A minibinder for a DUF1878 domain-containing protein

The target is a DUF1878 domain-containing protein from an unclassified Exiguobacterium.

Target sequence: MSDESLKLIEKIQKLEEIVEHLSFKQDLIFYDNNVNKFLYEYDINKNQFSQIMDVMDEFETKINNNEPVDHRAFEEIIYEVIPQQKGNYHFAEALARNFWEDRRWEEVFINLYGYMEKYKYYQRGL

Starting binder sequence: PRSVATQVAHAERRVFYSDSGPLPPEELVEIIRSLSPEVRAEFEPVLRQRAANGHPQARLLLRLLQ

Here is the predicted structure of the unmutated complex.
């Protein structure tokens, strides 16, 4: 196989990745909810979102099994998935809050952040 | 127990964002059969939006719900 053919294959694969990401971003616009707006705002890709959903499942499982959870462990894992957001102190908390606002994985936000003074009024409306 | 909205989110991932691409019809049937009537009802408007945008698997899933 020629070097030119290999370079073309690599370029096609790169373009396919770009098209896939643009298609995902189009979905975030058309299928509007709080999480999708957040994903679009921070340019989170499909694979990162899939990993985020796995993290939400992991923490939901821990909570359902009465295992202790804390926001620092959650935030560490989220920043491993989305390293470009390291140093954004609000990112992981806002992510969990947007899921809660969409009625998804509600227990995760409540158990990680719901004890905080700034959120006491949110619990009244629950 | 997972909320209805959480279950819809997982169904969306399986159908629309699968790593292996479009699912075969028998797997789409399995997905529908695994959903409670309440989850199916909340999934239906999601499917209608995607079908309106031309997604062929959303169209098939809508027929399976009917």
């Amino acid at each position: 196989m020629s070097d030119e053919s290999l370079k073309l294959i690599e370029k096609i694969q790169k373009l396919e990745e770009i098209v896939e990401h643009l298609s995902f971003k189009q979905d975030l616009i058309f299928y509007d909810n709080n999480v999708n707006k957040f994903l679009y705002e921070y340019d989170i890709n499909k694979n990162q979102f899939s990993q985020i959903m796995d993290v939400m499942d992991e923490f939901e499982t821990k909570i359902n099994n009465n295992e202790p959870v804390d926001h620092r462990a959650f935030e560490e894992i989220i920043y491993e998935v989305i390293p470009q957001q390291k140093g954004n102190y609000h990112f992981a908390e806002a992510l969990a809050r947007n899921f809660w606002e969409d009625r998804r994985w509600e227990e995760v936000f409540i158990n990680l952040y719901g004890y905080m003074e700034k959120y006491k009024y949110y619990q009244r409306g629950l | 127990p997972r909320s209805v909205a959480t279950q819809v989110a997982h169904a969306e991932r399986r159908v629309f964002y699968s790593d292996s691409g479009p699912l075969p019809p028998e797997e789409l049937v399995e997905i529908i059969r695994s959903l409670s009537p309440e989850v199916r009802a909340e999934f239906e408007p999601v499917l209608r939006q995607r079908a309106a945008n031309g997604h062929p698997q959303a169209r098939l899933l809508l027929r399976l719900l009917q």

All the structures and binding outcomes here come from computation, and none has been measured.

The first mutant is Y17Q, and its predicted binding is far weaker than that of the starting design. The binder's Y17 sits in a loop after helix 1, where it lies against the target's F24, D27 and K46 and hydrogen bonds to D27. With glutamine there, no reliable complex emerges. Glutamine can still make hydrogen bonds, so the likely loss is the broad aromatic surface of the ring. The starting design remains the incumbent, the best so far, on which the next mutant is built.

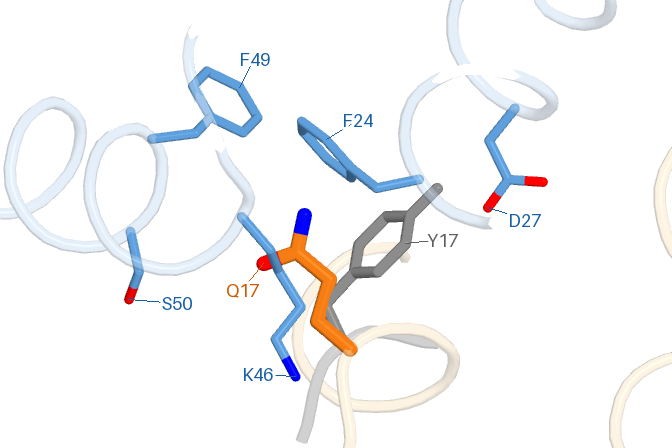
Y17Q laid onto the earlier pose near target F24, D27 and K46, with the old side chain in gray, the new one in orange and target residues in blue. The close-ups each come from a single predicted structure, whose polar contacts are dashed; the discussion ignores those that don't recur across predictions.

T6S/E38P/N53R is computed to be highly unfavorable for binding and is set aside. In the incumbent, T6 on helix 1 rests on the target's W105 and hydrogen bonds to its backbone. On binder helix 3, E38 has no lasting contact with the target, while N53 hydrogen bonds to target Y31. The mutant cannot be placed with any certainty. Serine lacks a methyl group that may help against the tryptophan, and proline could disturb helix 3, but this mutant cannot separate the three effects.

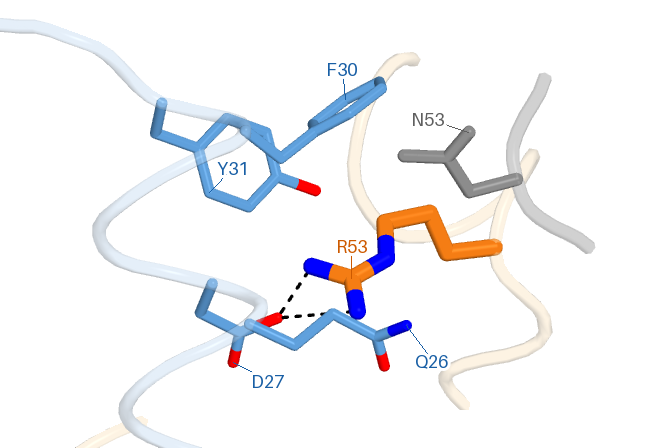
The N53R site, with target Q26, D27, F30 and Y31.

R2N/A5R/R13S is predicted to be a far worse binder than the incumbent. Binder R2, in the N-terminal loop, forms salt bridges with the target's D57 and E60, and A5 touches target R103. R13 reaches from helix 1 to lie along the target's S50 and M53, hydrogen bonding to both the side chain and backbone of S50 and pairing with D54. The mutant has no dependable pose. It strips positive charge from opposite an acidic stretch of target helix and adds it beside a target arginine, and either change could be costly.

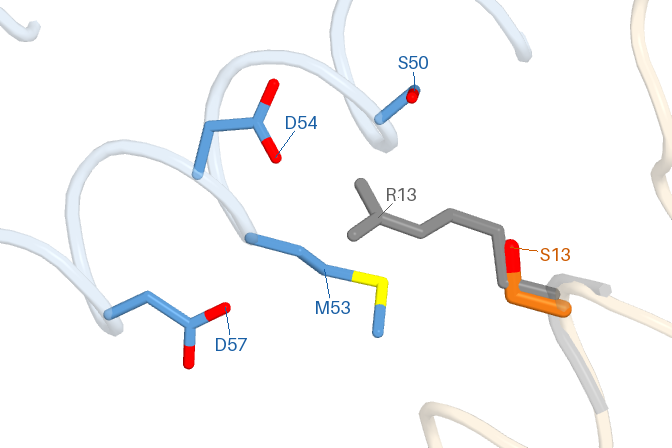
R13S laid onto the earlier pose, with target S50, M53, D54 and D57.

Under R2K, the modelled interface becomes stronger. Lysine keeps the salt bridges that arginine made to the target's D57 and E60, so a flexible, positively charged side chain still meets the pair of carboxylates. The partners are the same, and the contacts do not explain the gain. R2K is carried forward in the new incumbent.

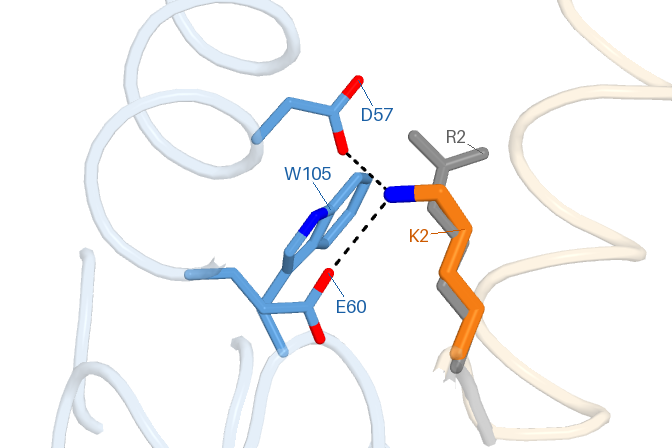
R2K with target D57, E60 and W105.

For predicted binding, P1M/K2E/R50Y is severely detrimental. The binder's P1 only grazes target E60 and N64, but K2 holds the salt bridges just described, and R50 on helix 3 pairs with target D27 and leans on Y31. No convincing complex is found for the mutant. Putting glutamate opposite D57 and E60 should turn attraction into repulsion, which makes K2E a natural suspect, although the other two mutations may contribute. The incumbent stands.

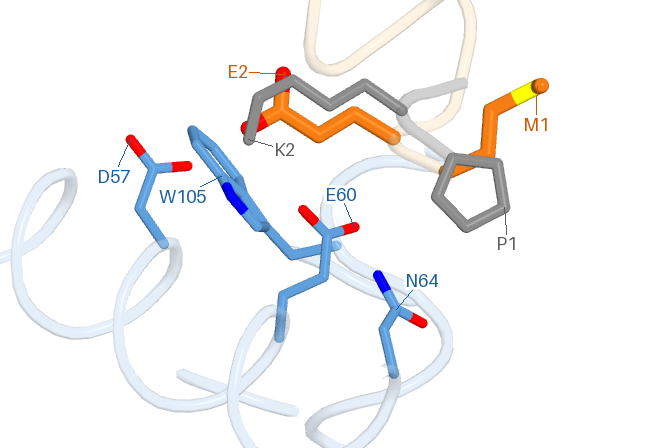
K2E and P1M laid onto the earlier pose, with target D57, E60, N64 and W105.

Computed binding after N53R alone is about the same as the incumbent's. The binder's asparagine hydrogen bonded to target Y31, whereas the arginine lies against both F30 and Y31. A long side chain on aromatic rings seems a fair exchange for that hydrogen bond, and the mutation is not kept. The result also suggests that the trouble with T6S/E38P/N53R came from T6S, E38P or the combination.

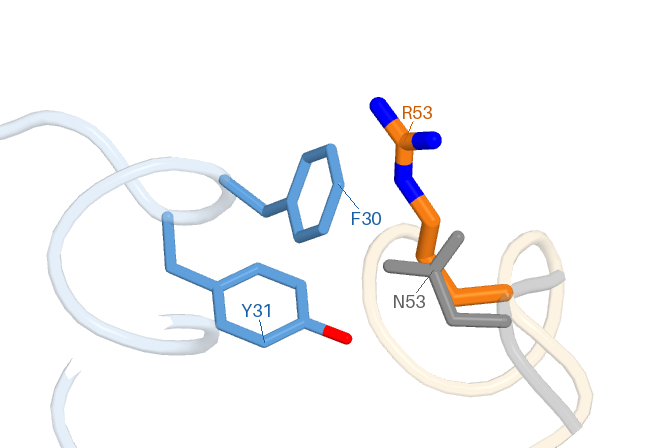
N53R with target F30 and Y31.

Y17R is predicted to be very unfavorable for the interaction. Arginine might seem a reasonable partner for the target's D27, to which the binder's tyrosine hydrogen bonds, but the mutant finds no well-defined position on the target. The site also includes the ring of F24 and the positively charged K46. With glutamine and arginine both faring so poorly, I infer that it needs the flat, largely nonpolar body of tyrosine, and that a polar tip is not enough. Y17 stays.

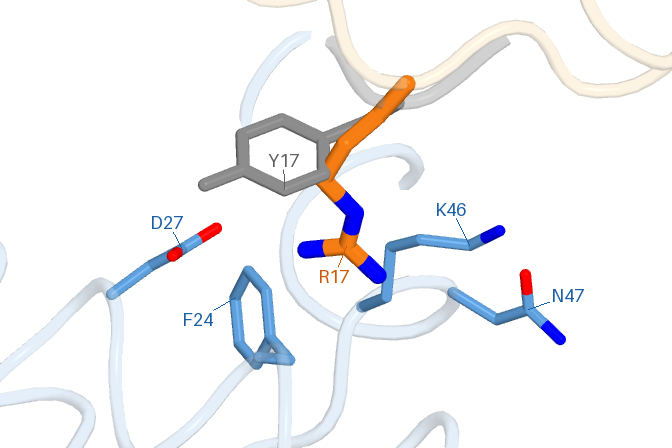
Y17R laid onto the earlier pose, with target F24, D27, K46 and N47.

The A5R mutant is modelled as roughly as good a binder as the incumbent. Alanine at this position on helix 1 touched the target's R103. Arginine reaches both R103 and R104, while the binder's A9 loses its contact with R104. The position evidently has room for a long side chain, even one of like charge, but gains nothing overall, so alanine is retained. Looking back at R2N/A5R/R13S, the removal of R2, R13 or both now seems the likelier cause of that loss.

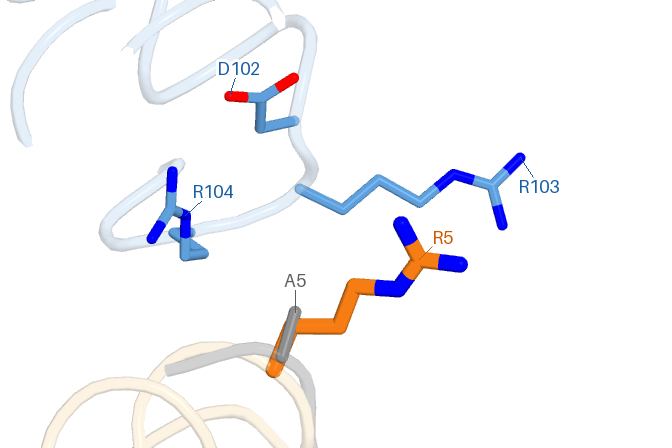
A5R with target D102, R103 and R104.

Under R50S, the interface is predicted to become stronger. The binder gives up the arginine's salt bridge to target D27 and its contact with Y31, and the serine sits against F30 instead. The changes spread well beyond this residue. Binder Y17 now meets target F49, S18 makes a backbone hydrogen bond with target K46, and binder V46 comes to rest on Y31. Meanwhile the hydrogen bonds from binder S3 to the R103 backbone, from Y17 to D27 and from N53 to Y31 disappear.

My reading is that the smaller side chain lets the binder settle differently against F30 and Y31, and that this fit is worth more than the salt bridge. That Y17 can let go of D27 in an improved design also fits the idea that its ring matters most. The incumbent now carries R2K/R50S.

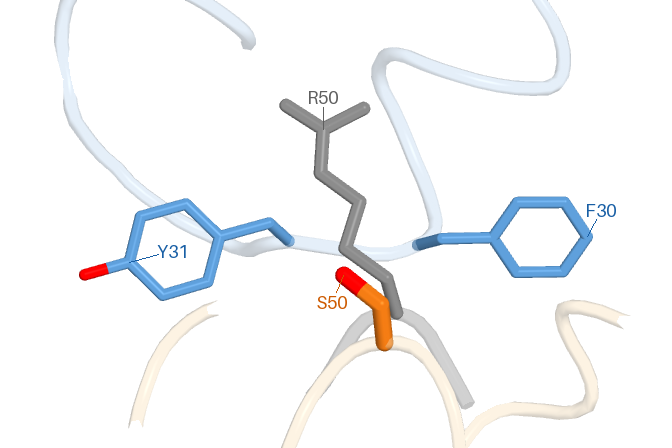
R50S with target F30 and Y31, the old binder laid onto the new pose.

V46M is strongly detrimental to computed binding. The binder's V46, on helix 3, lies against target Y31, and methionine still touches the same ring, so the contacts do not account for the size of the drop. The compact, branched valine may simply fit better than a long flexible chain. Valine is kept.

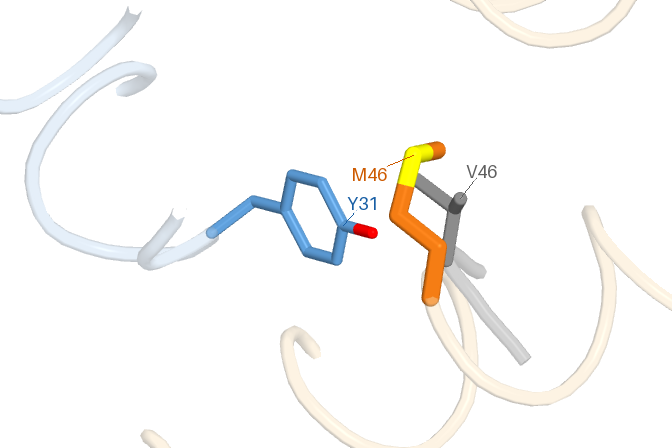
V46M with target Y31.

Predicted binding after H55V is much weaker. In the incumbent, binder H55 occupies the loop following helix 3, where it hydrogen bonds to the target's D27 and rests against F30. The valine mutant yields no trustworthy arrangement of the two proteins. Histidine suits a spot where a carboxylate lies beside an aromatic ring, since it offers both a hydrogen bond donor and a flat face. Valine offers neither, which probably explains the loss, and H55 remains.

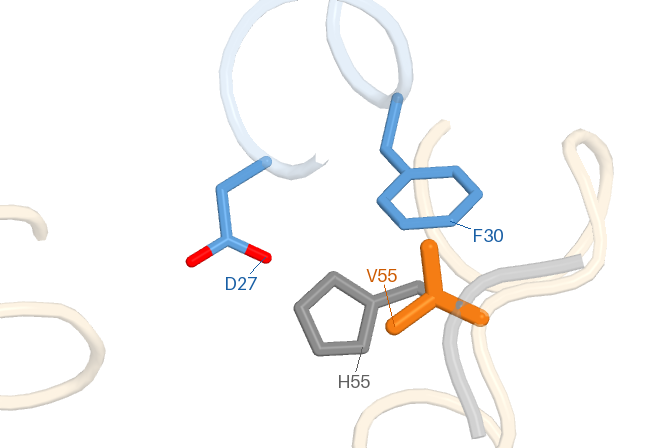
H55V laid onto the earlier pose, with target D27 and F30.

D19L comes out of the prediction as highly unfavorable. The binder's D19 lies in the same loop as Y17 and only brushes the target's S50, yet with leucine there the complex is no longer modelled with confidence. So slight a contact does little to explain this. Aspartate may help shape the loop, or a hydrophobic group may be poorly suited to this polar edge of the interface. The incumbent is unchanged.

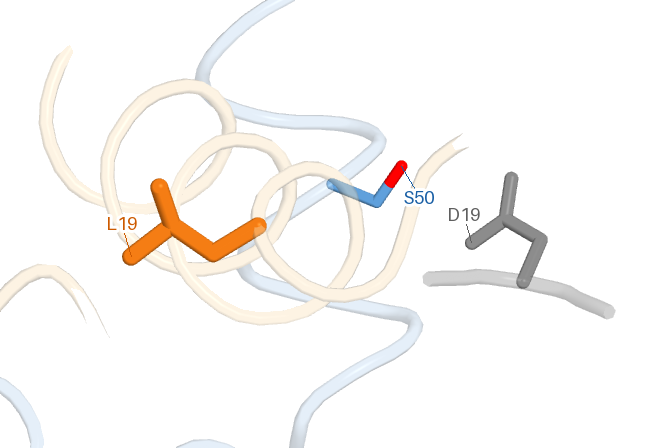
D19L laid onto the earlier pose, with target S50.

T6V/S18T/Q49R is expected to be a much poorer binder than the incumbent. All three binder positions touch the target: T6 rests on W105 and hydrogen bonds to its backbone, S18 has its backbone hydrogen bond with K46, and Q49 on helix 3 lies on Y31 and hydrogen bonds to the backbone of D32. The mutant has no credible pose. Valine keeps threonine's shape but loses its hydroxyl, threonine adds a branch to the loop, and arginine is longer than glutamine and charged. Any of these could matter, and none is kept.

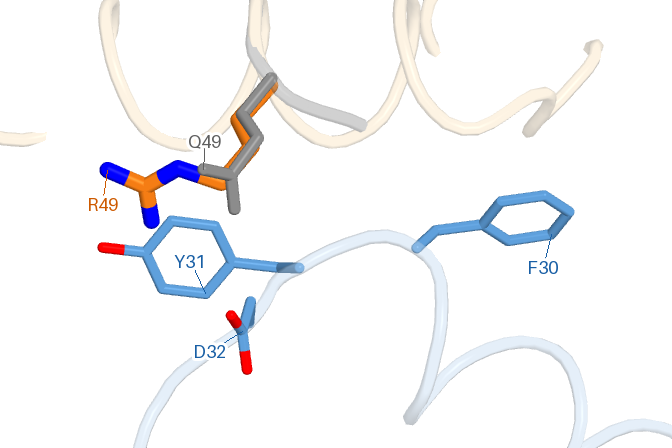
Q49R laid onto the earlier pose, with target F30, Y31 and D32.

Under Q49L, the computed interface becomes far weaker, and the binder's placement is again uncertain. Leucine could in principle cover the target's Y31, but it cannot replace the glutamine's hydrogen bond to the D32 backbone. In this incumbent, binder position 49 appears to prefer a neutral amide of glutamine's reach. That would also fit the preceding mutant, although Q49R was not isolated there. Q49 stays.

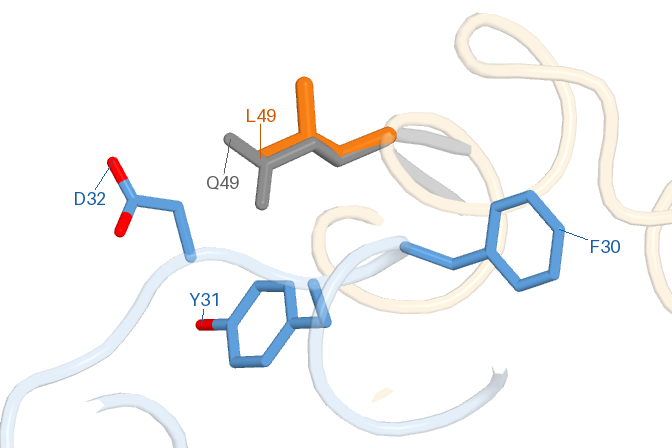
Q49L laid onto the earlier pose, with target F30, Y31 and D32.

For predicted binding, D19E/P45R/N53R is highly beneficial. Binder E19, a methylene longer than aspartate, now lies against the target's S50 and hydrogen bonds to it. Position 45 on helix 3 has no persistent target contact as either proline or arginine, so any effect there is probably indirect, perhaps through the helix itself. Binder N53 had been resting on target F30 and hydrogen bonding to its backbone, and R53 keeps both interactions while also reaching the backbone of I29.

Elsewhere, binder A5 gains a backbone hydrogen bond with target R104, and Y17 gains a hydrogen bond to N36. Binder F16 takes up contact with Y31 as V46 and Q49 lose theirs. No single mutation can take the credit. N53R alone made little difference earlier, but that was with arginine still at binder position 50, so its value may depend on its surroundings. All three mutations pass into the new incumbent.

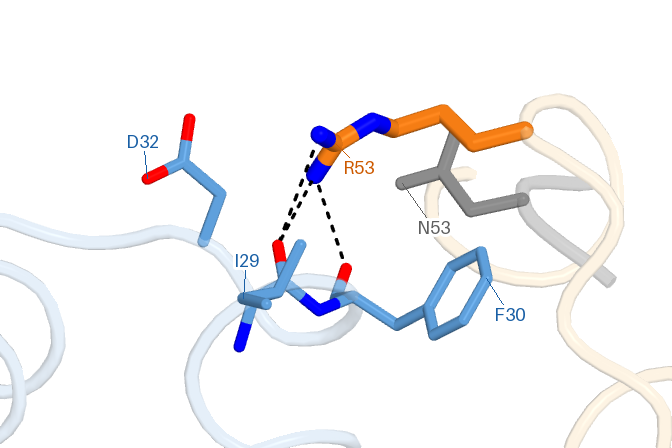
N53R with target I29, F30 and D32.

Modelled binding after A9R is far weaker, with no reliable pose. The binder's A9 on helix 1 is tucked against the target's R104 and W105. Arginine would bring much more bulk to that spot, along with a positive charge next to R104. Position 5, one helical turn away, accepted the same substitution, so position 9 is probably the more enclosed of the two. Alanine is retained.

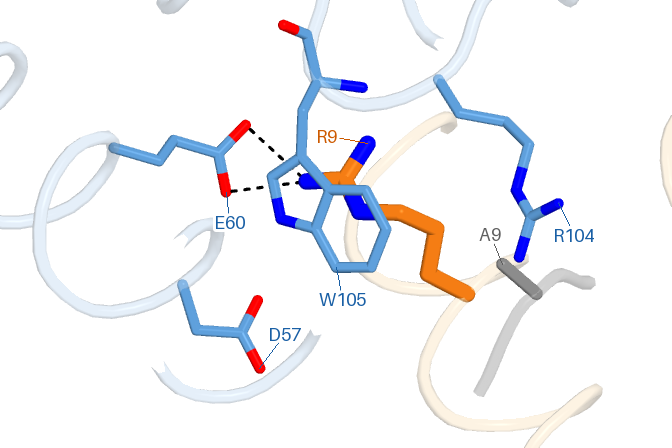
A9R with target D57, E60, R104 and W105.

S50M is predicted to be unfavorable. In the incumbent, the binder's S50 hydrogen bonds to the backbone of target F30 and touches Y31. Methionine contacts both aromatic residues but loses the hydrogen bond. Around it, binder E12 gains a hydrogen bond and contact with Y31, and V46 returns to that ring, while F16 leaves it, Y17 loses its bond to N36, and R53 loses its bond to the F30 backbone. As with the original arginine, a long side chain here seems to hold the binder in a less favorable arrangement. Serine stays.

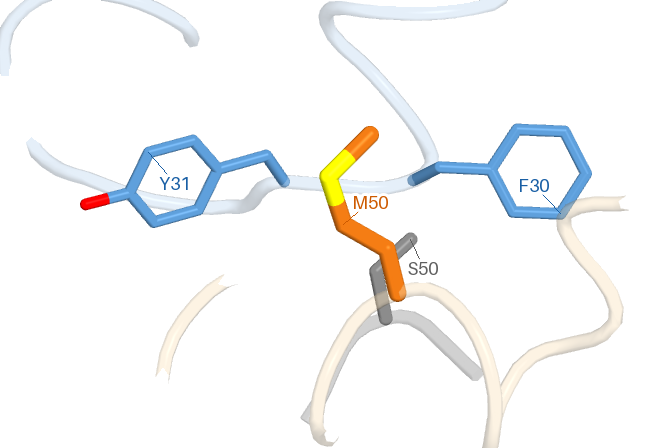
S50M with target F30 and Y31.

The best design overall is therefore R2K/D19E/P45R/R50S/N53R. It has a confidently modelled interface and is predicted to bind far better than the starting design.

Final binder sequence: PKSVATQVAHAERRVFYSESGPLPPEELVEIIRSLSPEVRAEFERVLRQSAARGHPQARLLLRLLQ

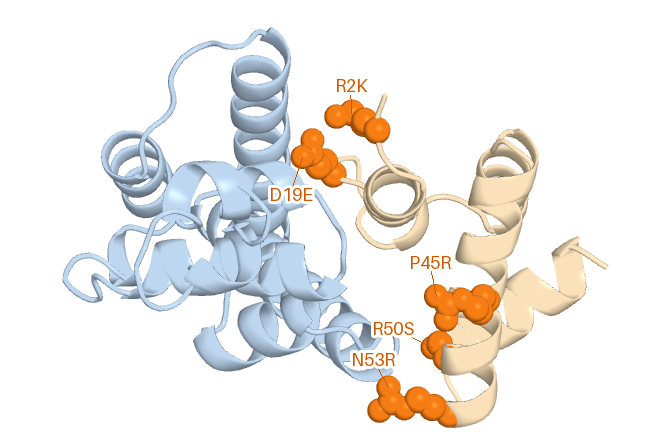
The whole final complex, with the target in pale blue, the binder in pale orange and side chains that differ from the start as orange spheres.

Opposite the target's acidic D54, D57 and E60, the predictions favor positive charges and hydrogen bond donors. Lysine at binder position 2 is preferred to arginine, H10 bonds to D57, and R13 pairs with D54 while lying along S50 and M53. Against the target's loop from R103 to W105, they favor the compact A9, with T6 bonding to the W105 backbone, E12 pairing with R104, and some freedom at position 5. The support for T6 and R13 comes from their contacts and from combined mutants, while H10 and E12 were never varied.

The predictions also favor tyrosine at binder position 17, against target F24, K46 and F49, and an acidic residue at 19 beside target S50. Around the target's F30 and Y31, they favor a small serine at binder position 50 and histidine at 55, which also bonds to D27. In the final design R53 reaches the target backbone here, and F16, Q57 and A58 help surround Y31. Binder V46 and Q49 are worth keeping, although both were tested before they lost contact with that ring.

The changes to avoid, on these predictions, are replacing the ring at 17 with a flexible polar chain, putting long side chains at 9, 46 or 50, exchanging the polar residues at 19, 49 or 55 for aliphatic ones, and probably removing the positive charges that face the acidic helix.